The site on this bacterial type II toxin-antitoxin RelE/ParE family toxin poses a mixed chemical problem: clustered arginines, exposed nonpolar side chains and several glutamates all share one surface. A 90-residue helical minibinder must accommodate them together. All structures and outcomes here are computed rather than measured, so every effect on binding is a prediction.

Target sequence: MIMSRVFRTRSFNRSTRRSSLTDRALCRAVVEMRQGLIDADIGGGLLKKRVALPGRGKRGSARVIVATKVGRYWFFLFCYEKSARATISSVERDALQLYASEFLGMSPAQLDRAVICGELQEICHDKDG

Starting binder, the initial lead: SRSLEIQRKAAAIIDKNVDKLDDPEAIKLFKELIKLVNAPKMDLDKSEEIVRKLEEVLPDDGNLAQYVYLFLAFIVVRKRREQEAAEAAQ

Folding the sequences together gives this model.
Amino acid sequence: MIMSRVFRTRSFNRSTRRSSLTDRALCRAVVEMRQGLIDADIGGGLLKKRVALPGRGKRGSARVIVATKVGRYWFFLFCYEKSARATISSVERDALQLYASEFLGMSPAQLDRAVICGELQEICHDKDG
Amino acid sequence: SRSLEIQRKAAAIIDKNVDKLDDPEAIKLFKELIKLVNAPKMDLDKSEEIVRKLEEVLPDDGNLAQYVYLFLAFIVVRKRREQEAAEAAQ
């Protein structure tokens, strides 16, 4: 079985800094997306996925925009709550697609360097977070 | 470039809406960012300074807040690319 590498981007961290979204929930979302459980494929390597927010009641969920190619590398790019807005704008989608193309084109060495410099934060190692 | 085109589209949306914000400091900072984005050569260090100040003053779910983290993402990527190009030229 091929191990997935999963990352949070700096932009994603900013968009989630006040949310109850945990790394464990993100890692579960990757497992589900590998199984084909996505809310939308928005093109350019981007997927939209609903993630439940713990303790938020019956309708508490976040939407995450995730970049992946062939299911081996996963980049969480942006997060928003449905209560704040229904979707992202066309300018936001275009920006996220360009941002995704940067990460999807990185070599493993470039990814490691991006983690060291703080552009990426690697998650979903061997712990149940 | 594609990145600059997207950034200028975002700046145009901000320009149309910036005066609707409640916070005079946020209005000032966004207007400075618009000038930097529209300059012939974007000053990345100054732009990052402005975006980080916006991070401090804007609520996470406020109007135009989404553009703060998109611009930060673009600036970070541009700085990394410039660093890599400089290293490759050695």

## Design 1: E84S and E87Q

Both edits remove charges from binder helix 4, where Glu84 grazes target Gln110 and Arg113 and Glu87 has no lasting contact. The pair is predicted to be neutral and is not kept. Neither replacement engages the target, suggesting that these positions are peripheral.

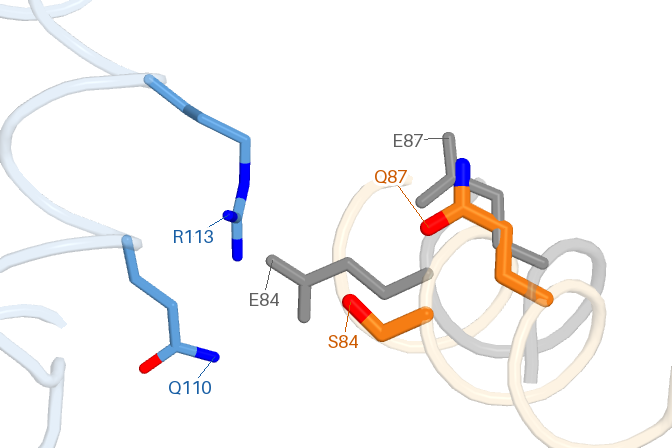
E84S and E87Q with target Gln110 and Arg113, showing old side chains in gray, new ones in orange and target residues in blue. Each close-up shows one of several predicted models, with close polar atoms joined by dashes; a bond that most other predictions lack is treated as absent in the text.

## Design 2: L72Q

Binder Leu72, in helix 4, rests against target Arg10. With glutamine there, predicted binding is essentially unchanged, and the current lead stands. Gln72 only brushes target Arg10 and Arg14, so the leucine's packing probably contributes little.

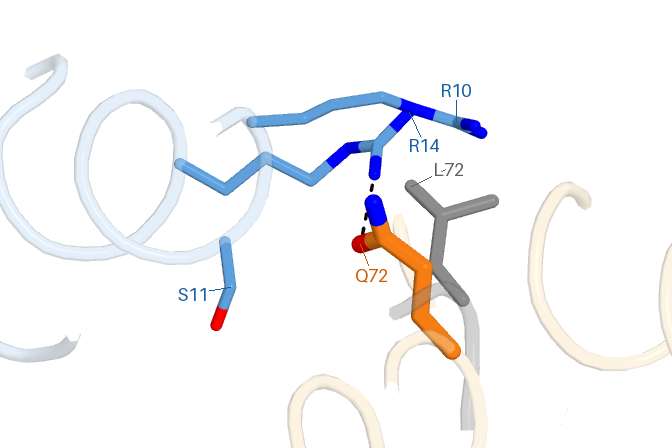
L72Q with target Arg10, Ser11 and Arg14.

## Design 3: F74I

This edit replaces a helix 4 ring lying against target Ala95 and Leu98. The design ranks about the same and is set aside. Isoleucine scarcely reaches Ala95, which suggests that the ring is dispensable.

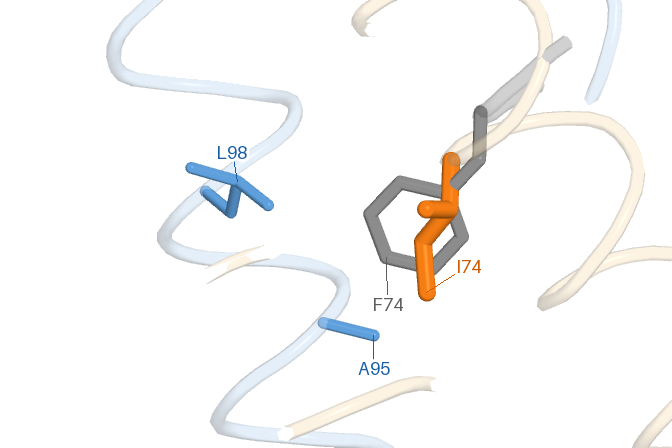
F74I with target Ala95 and Leu98.

## Design 4: R52Y and L58D

Binder Arg52, in helix 3, sits near the like-charged target Arg10, while loop residue Leu58 grazes target Arg14. Together the edits are predicted to be neutral, and neither is retained. Tyr52 meets Arg10, and Asp58 forms salt bridges with target Arg14, Arg17 and Arg18. Binder Asp60 loses its bridge to Arg17, so the new carboxylate may partly duplicate an existing one.

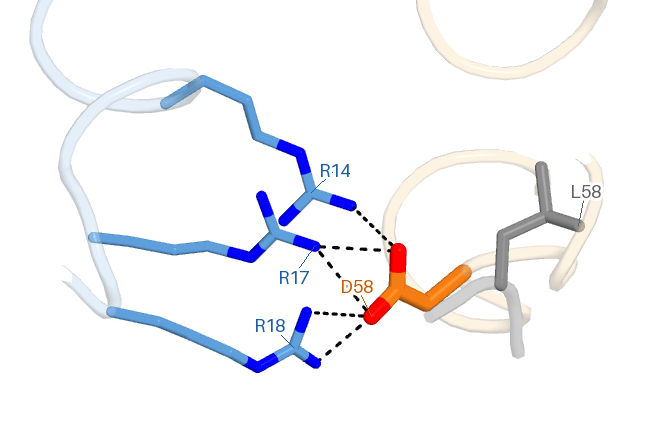
L58D with target Arg14, Arg17 and Arg18.

## Design 5: A73Q and V76R

In binder helix 4, Ala73 touches target Tyr99 and Val76 touches target Glu119. The edits are predicted to boost binding, and this design becomes the current lead. Gln73 keeps the Tyr99 contact and hydrogen-bonds to target Arg10, although Arg76 brings positive charge near that same arginine. The binder also shifts, gaining a backbone hydrogen bond between its Pro59 and target Arg14, and a hydrogen bond between its Asn63 and target Arg85. These polar links plausibly outweigh the repulsion.

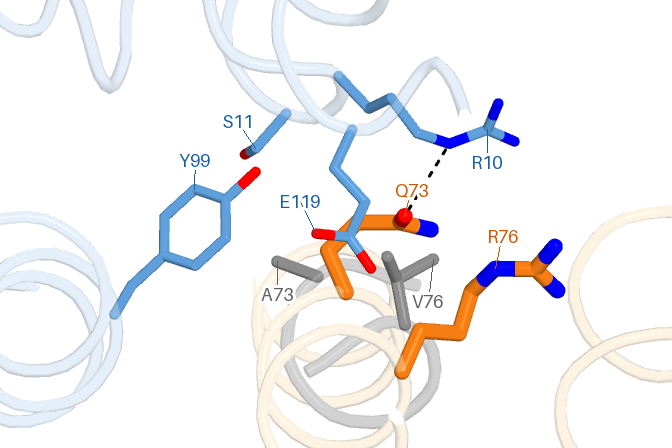
A73Q and V76R with target Arg10, Ser11, Tyr99 and Glu119.

## Design 6: N63E

Binder Asn63, early in helix 4, lies against target Arg85 and hydrogen-bonds to it. Glutamate is predicted to weaken binding, so asparagine stays. The new carboxylate lies near target Glu92, and both repulsion and the lost hydrogen bond may contribute.

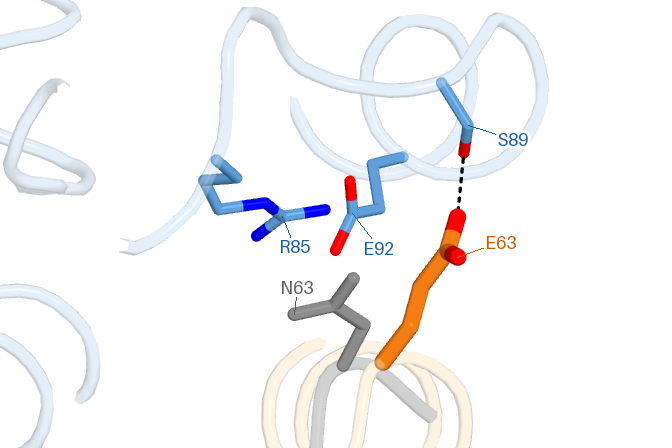
N63E with target Arg85, Ser89 and Glu92.

## Design 7: R76V and R80N

On binder helix 4, Arg76 neighbors target Arg10, while Arg80 bridges to target Glu119, touches Cys117 and approaches Arg113. Predicted binding is about the same, leaving the current lead in place. Both replacements merely skim Glu119. Binder Arg52 now pairs with that glutamate, perhaps compensating.

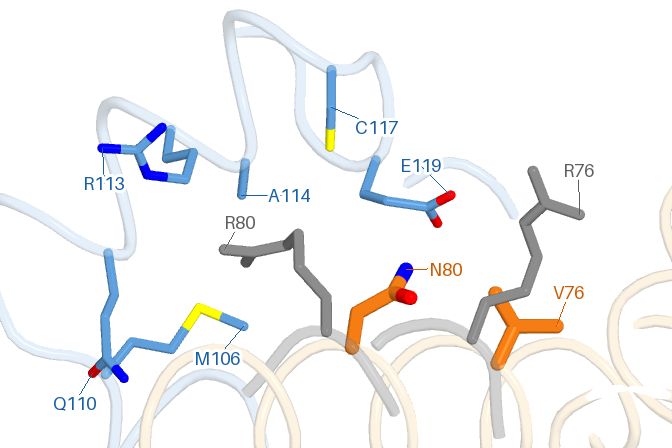
R76V and R80N with target residues including Arg113, Cys117 and Glu119.

## Design 8: Q66N and Q73A

These edits shorten two helix 4 glutamines: Gln66 contacts target Phe78, and Gln73 contacts target Arg10 and Tyr99. The design ranks worse and is dropped. Asn66 still reaches Phe78 and Ala73 still reaches Tyr99, but the Arg10 hydrogen bond disappears, as do those of binder Pro59 and Asn63. Losing these links is a likely cause, though neither edit is isolated.

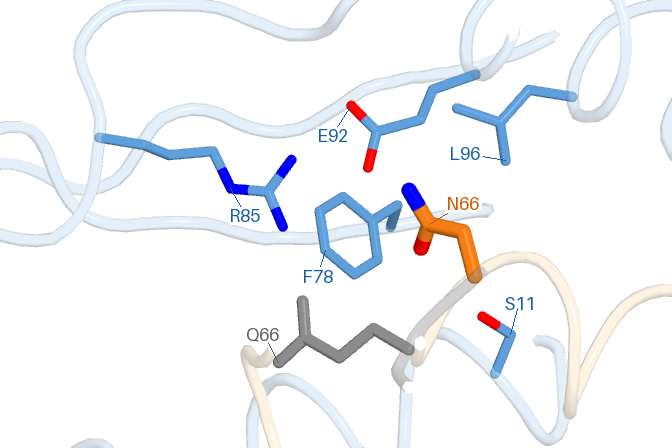
Q66N with target residues including Ser11, Phe78 and Arg85.

## Design 9: R81K

Binder Arg81, in helix 4, forms a salt bridge with target Glu102, touches Met106 and hydrogen-bonds to the target backbone at Glu102 and Gly105. Lysine is predicted to be strongly deleterious and is not adopted. Of these contacts, only the salt bridge survives. Charge alone seems insufficient, probably because arginine's broad guanidinium group can reach several acceptors at once.

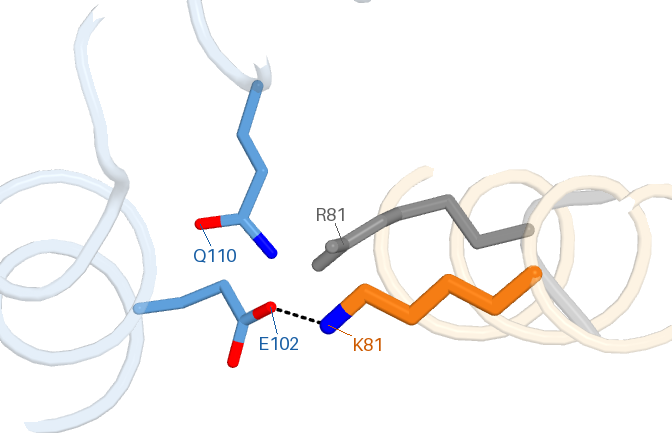
R81K with target Glu102 and Gln110, the old binder overlaid on the new pose.

## Design 10: I13V and D60H

Binder Ile13, in helix 1, meets target Val91, and loop residue Asp60 pairs with target Arg14, Arg17 and Arg18. The edits are predicted to diminish binding and are discarded. Val13 hardly reaches Val91, and His60 holds no persistent contact. Lost charge pairing, looser packing or both could be responsible.

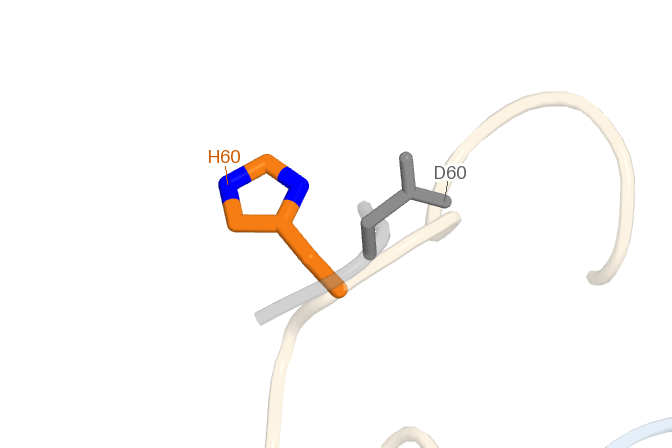
D60H, with no target residue near enough to be drawn.

## Design 11: Q66N and Y69F

Within binder helix 4, Gln66 touches target Phe78, and Tyr69 lies against target Ser11 and Arg14. Predicted binding is stronger, and both edits enter the current lead. Asn66 hydrogen-bonds to Arg14, while Phe69 extends the ring's contacts to target Arg10. Without its hydroxyl, the ring may settle better along the arginines. Q66N also appears in the lower-ranked design 8, so credit belongs only to the pair.

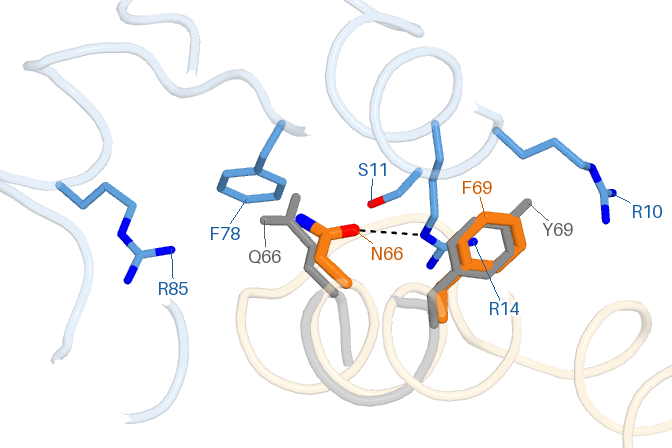
Q66N and Y69F with target Arg10, Ser11, Arg14, Phe78 and Arg85.

## Design 12: F74L

In the current lead, Phe74 of helix 4 contacts target Leu98, Tyr99 and Glu102. Leucine is predicted to be beneficial and is carried forward. It nestles against target Ala95, Leu98 and Tyr99, a more uniformly nonpolar set. Isoleucine makes no appreciable difference in design 3, so side-chain shape may matter, although the surrounding binder also differs.

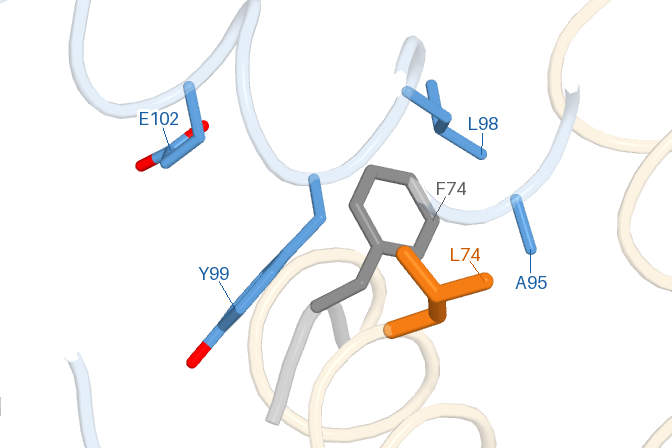
F74L with target Ala95, Leu98, Tyr99 and Glu102.

## Design 13: Y67E and Q73A

On binder helix 4, Tyr67 leans on target Glu92, and Gln73 hydrogen-bonds to target Arg10 while touching Tyr99. This design ranks far worse and is not kept. Glu67 places like charge beside Glu92, and Ala73 retains only the Tyr99 contact. Repulsion probably compounds the loss of the hydrogen bond.

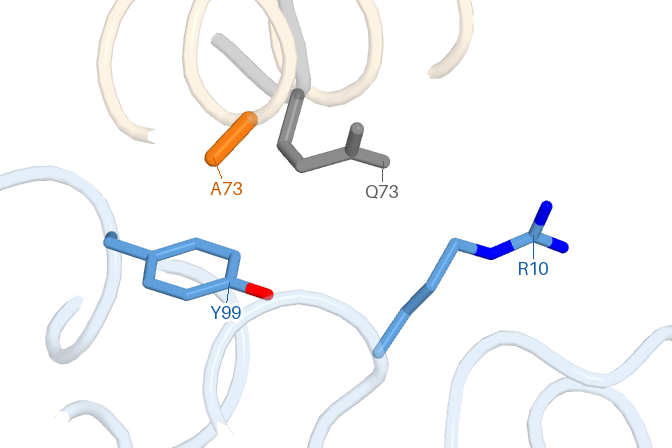
Q73A with target Arg10 and Tyr99.

## Design 14: S1D and N63E

The binder's terminal Ser1 has no stable contact, whereas Asn63 in helix 4 touches target Arg85. Predicted binding is much weaker, and the current lead stands. Asp1 remains unengaged, and Glu63 forms a seemingly favorable salt bridge with Arg85. These contacts do not explain the decline, but both designs carrying Glu63 rank worse.

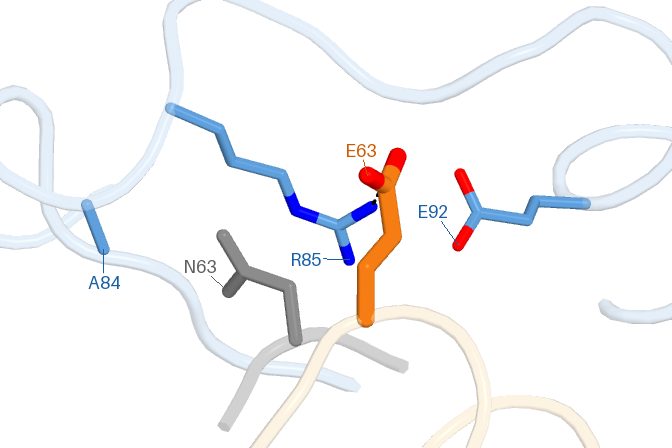
N63E with target Ala84, Arg85 and Glu92.

## Design 15: S3V and V51I

Binder Ser3, in helix 1, contacts target Leu98, while Val51 in helix 3 has no regular target partner. The pair is predicted to weaken binding sharply and is dropped. Val3 only grazes Leu98, and Ile51 stays out of contact. Added bulk might disturb the binder's helices, but the modest contact changes leave the size of the effect unexplained.

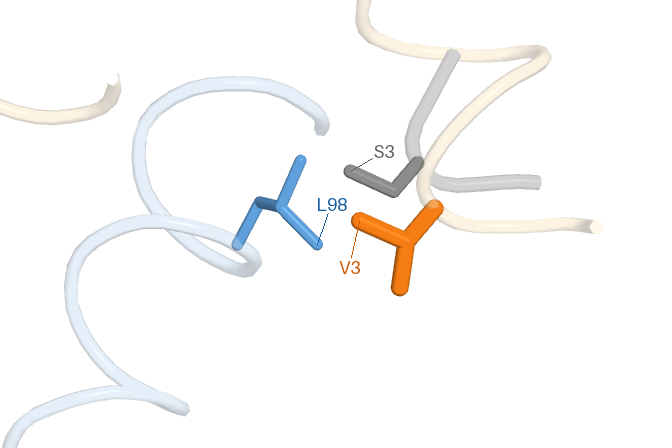
S3V with target Leu98.

## Design 16: V77K and R80N

Along binder helix 4, Val77 rests on target Glu102, and Arg80 bridges target Glu102 and Glu119. The edits are predicted to diminish binding greatly, and neither is kept. Lys77 pairs with Glu102, but Asn80 disengages and the binder shifts, losing contacts with target Ser15, Arg85 and Leu98. Since R80N is tolerated in design 7, the cause may be the lysine, the combination or the changed background.

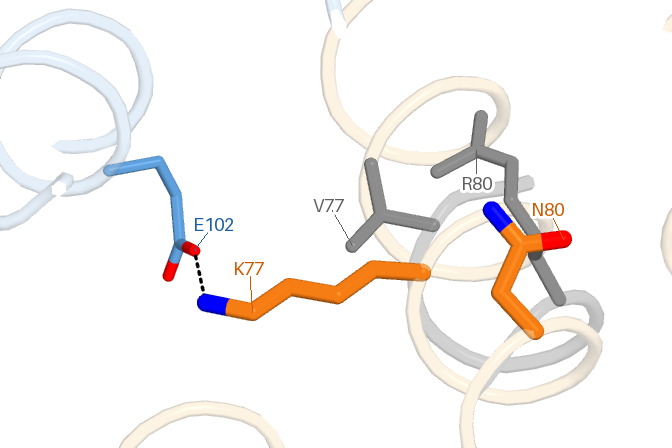
V77K and R80N with target Glu102, the old binder overlaid on the new pose.

## The resulting binder

Design 12 is the overall best, carrying Q66N, Y69F, A73Q, F74L and V76R. It ranks far better than the starting binder, and its interface is modeled with confidence.

Final sequence: SRSLEIQRKAAAIIDKNVDKLDDPEAIKLFKELIKLVNAPKMDLDKSEEIVRKLEEVLPDDGNLANYVFLFLQLIRVRKRREQEAAEAAQ

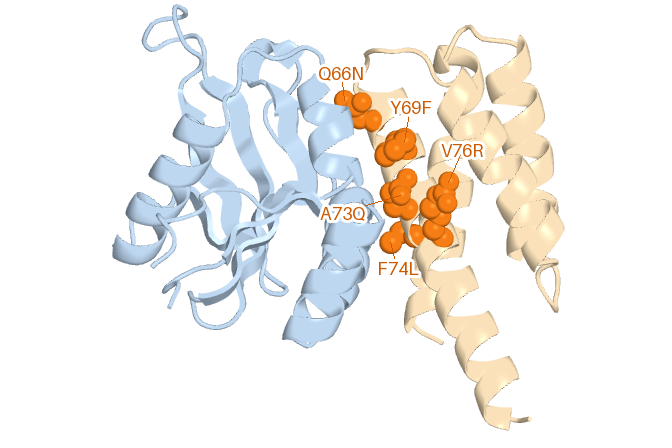
The final complex, with the target in pale blue, the binder in pale orange and side chains that differ from the start as orange spheres.

The predictions favor an interface carried by binder helix 4. Leucines at 70 and 74 cover the target's nonpolar patch of Ala95, Leu96, Leu98 and Tyr99, flanked by Ile6 and Ile13 of binder helix 1. Toward the target's arginines, they favor neutral amides at binder positions 63, 66 and 73, phenylalanine at 69 and aspartate at 60, although most of this evidence comes from paired edits. Target Glu102 and Glu119 are met by binder arginines, with the clearest support for Arg81.

The predictions disfavor lysine at binder position 81 and glutamate at 63. Less certainly, they also disfavor glutamate at 67, alanine at 73, lysine at 77 and the pairing of S3V with V51I. A new salt bridge does not by itself ensure stronger predicted binding, so the hydrogen bonds and packing it displaces deserve equal attention.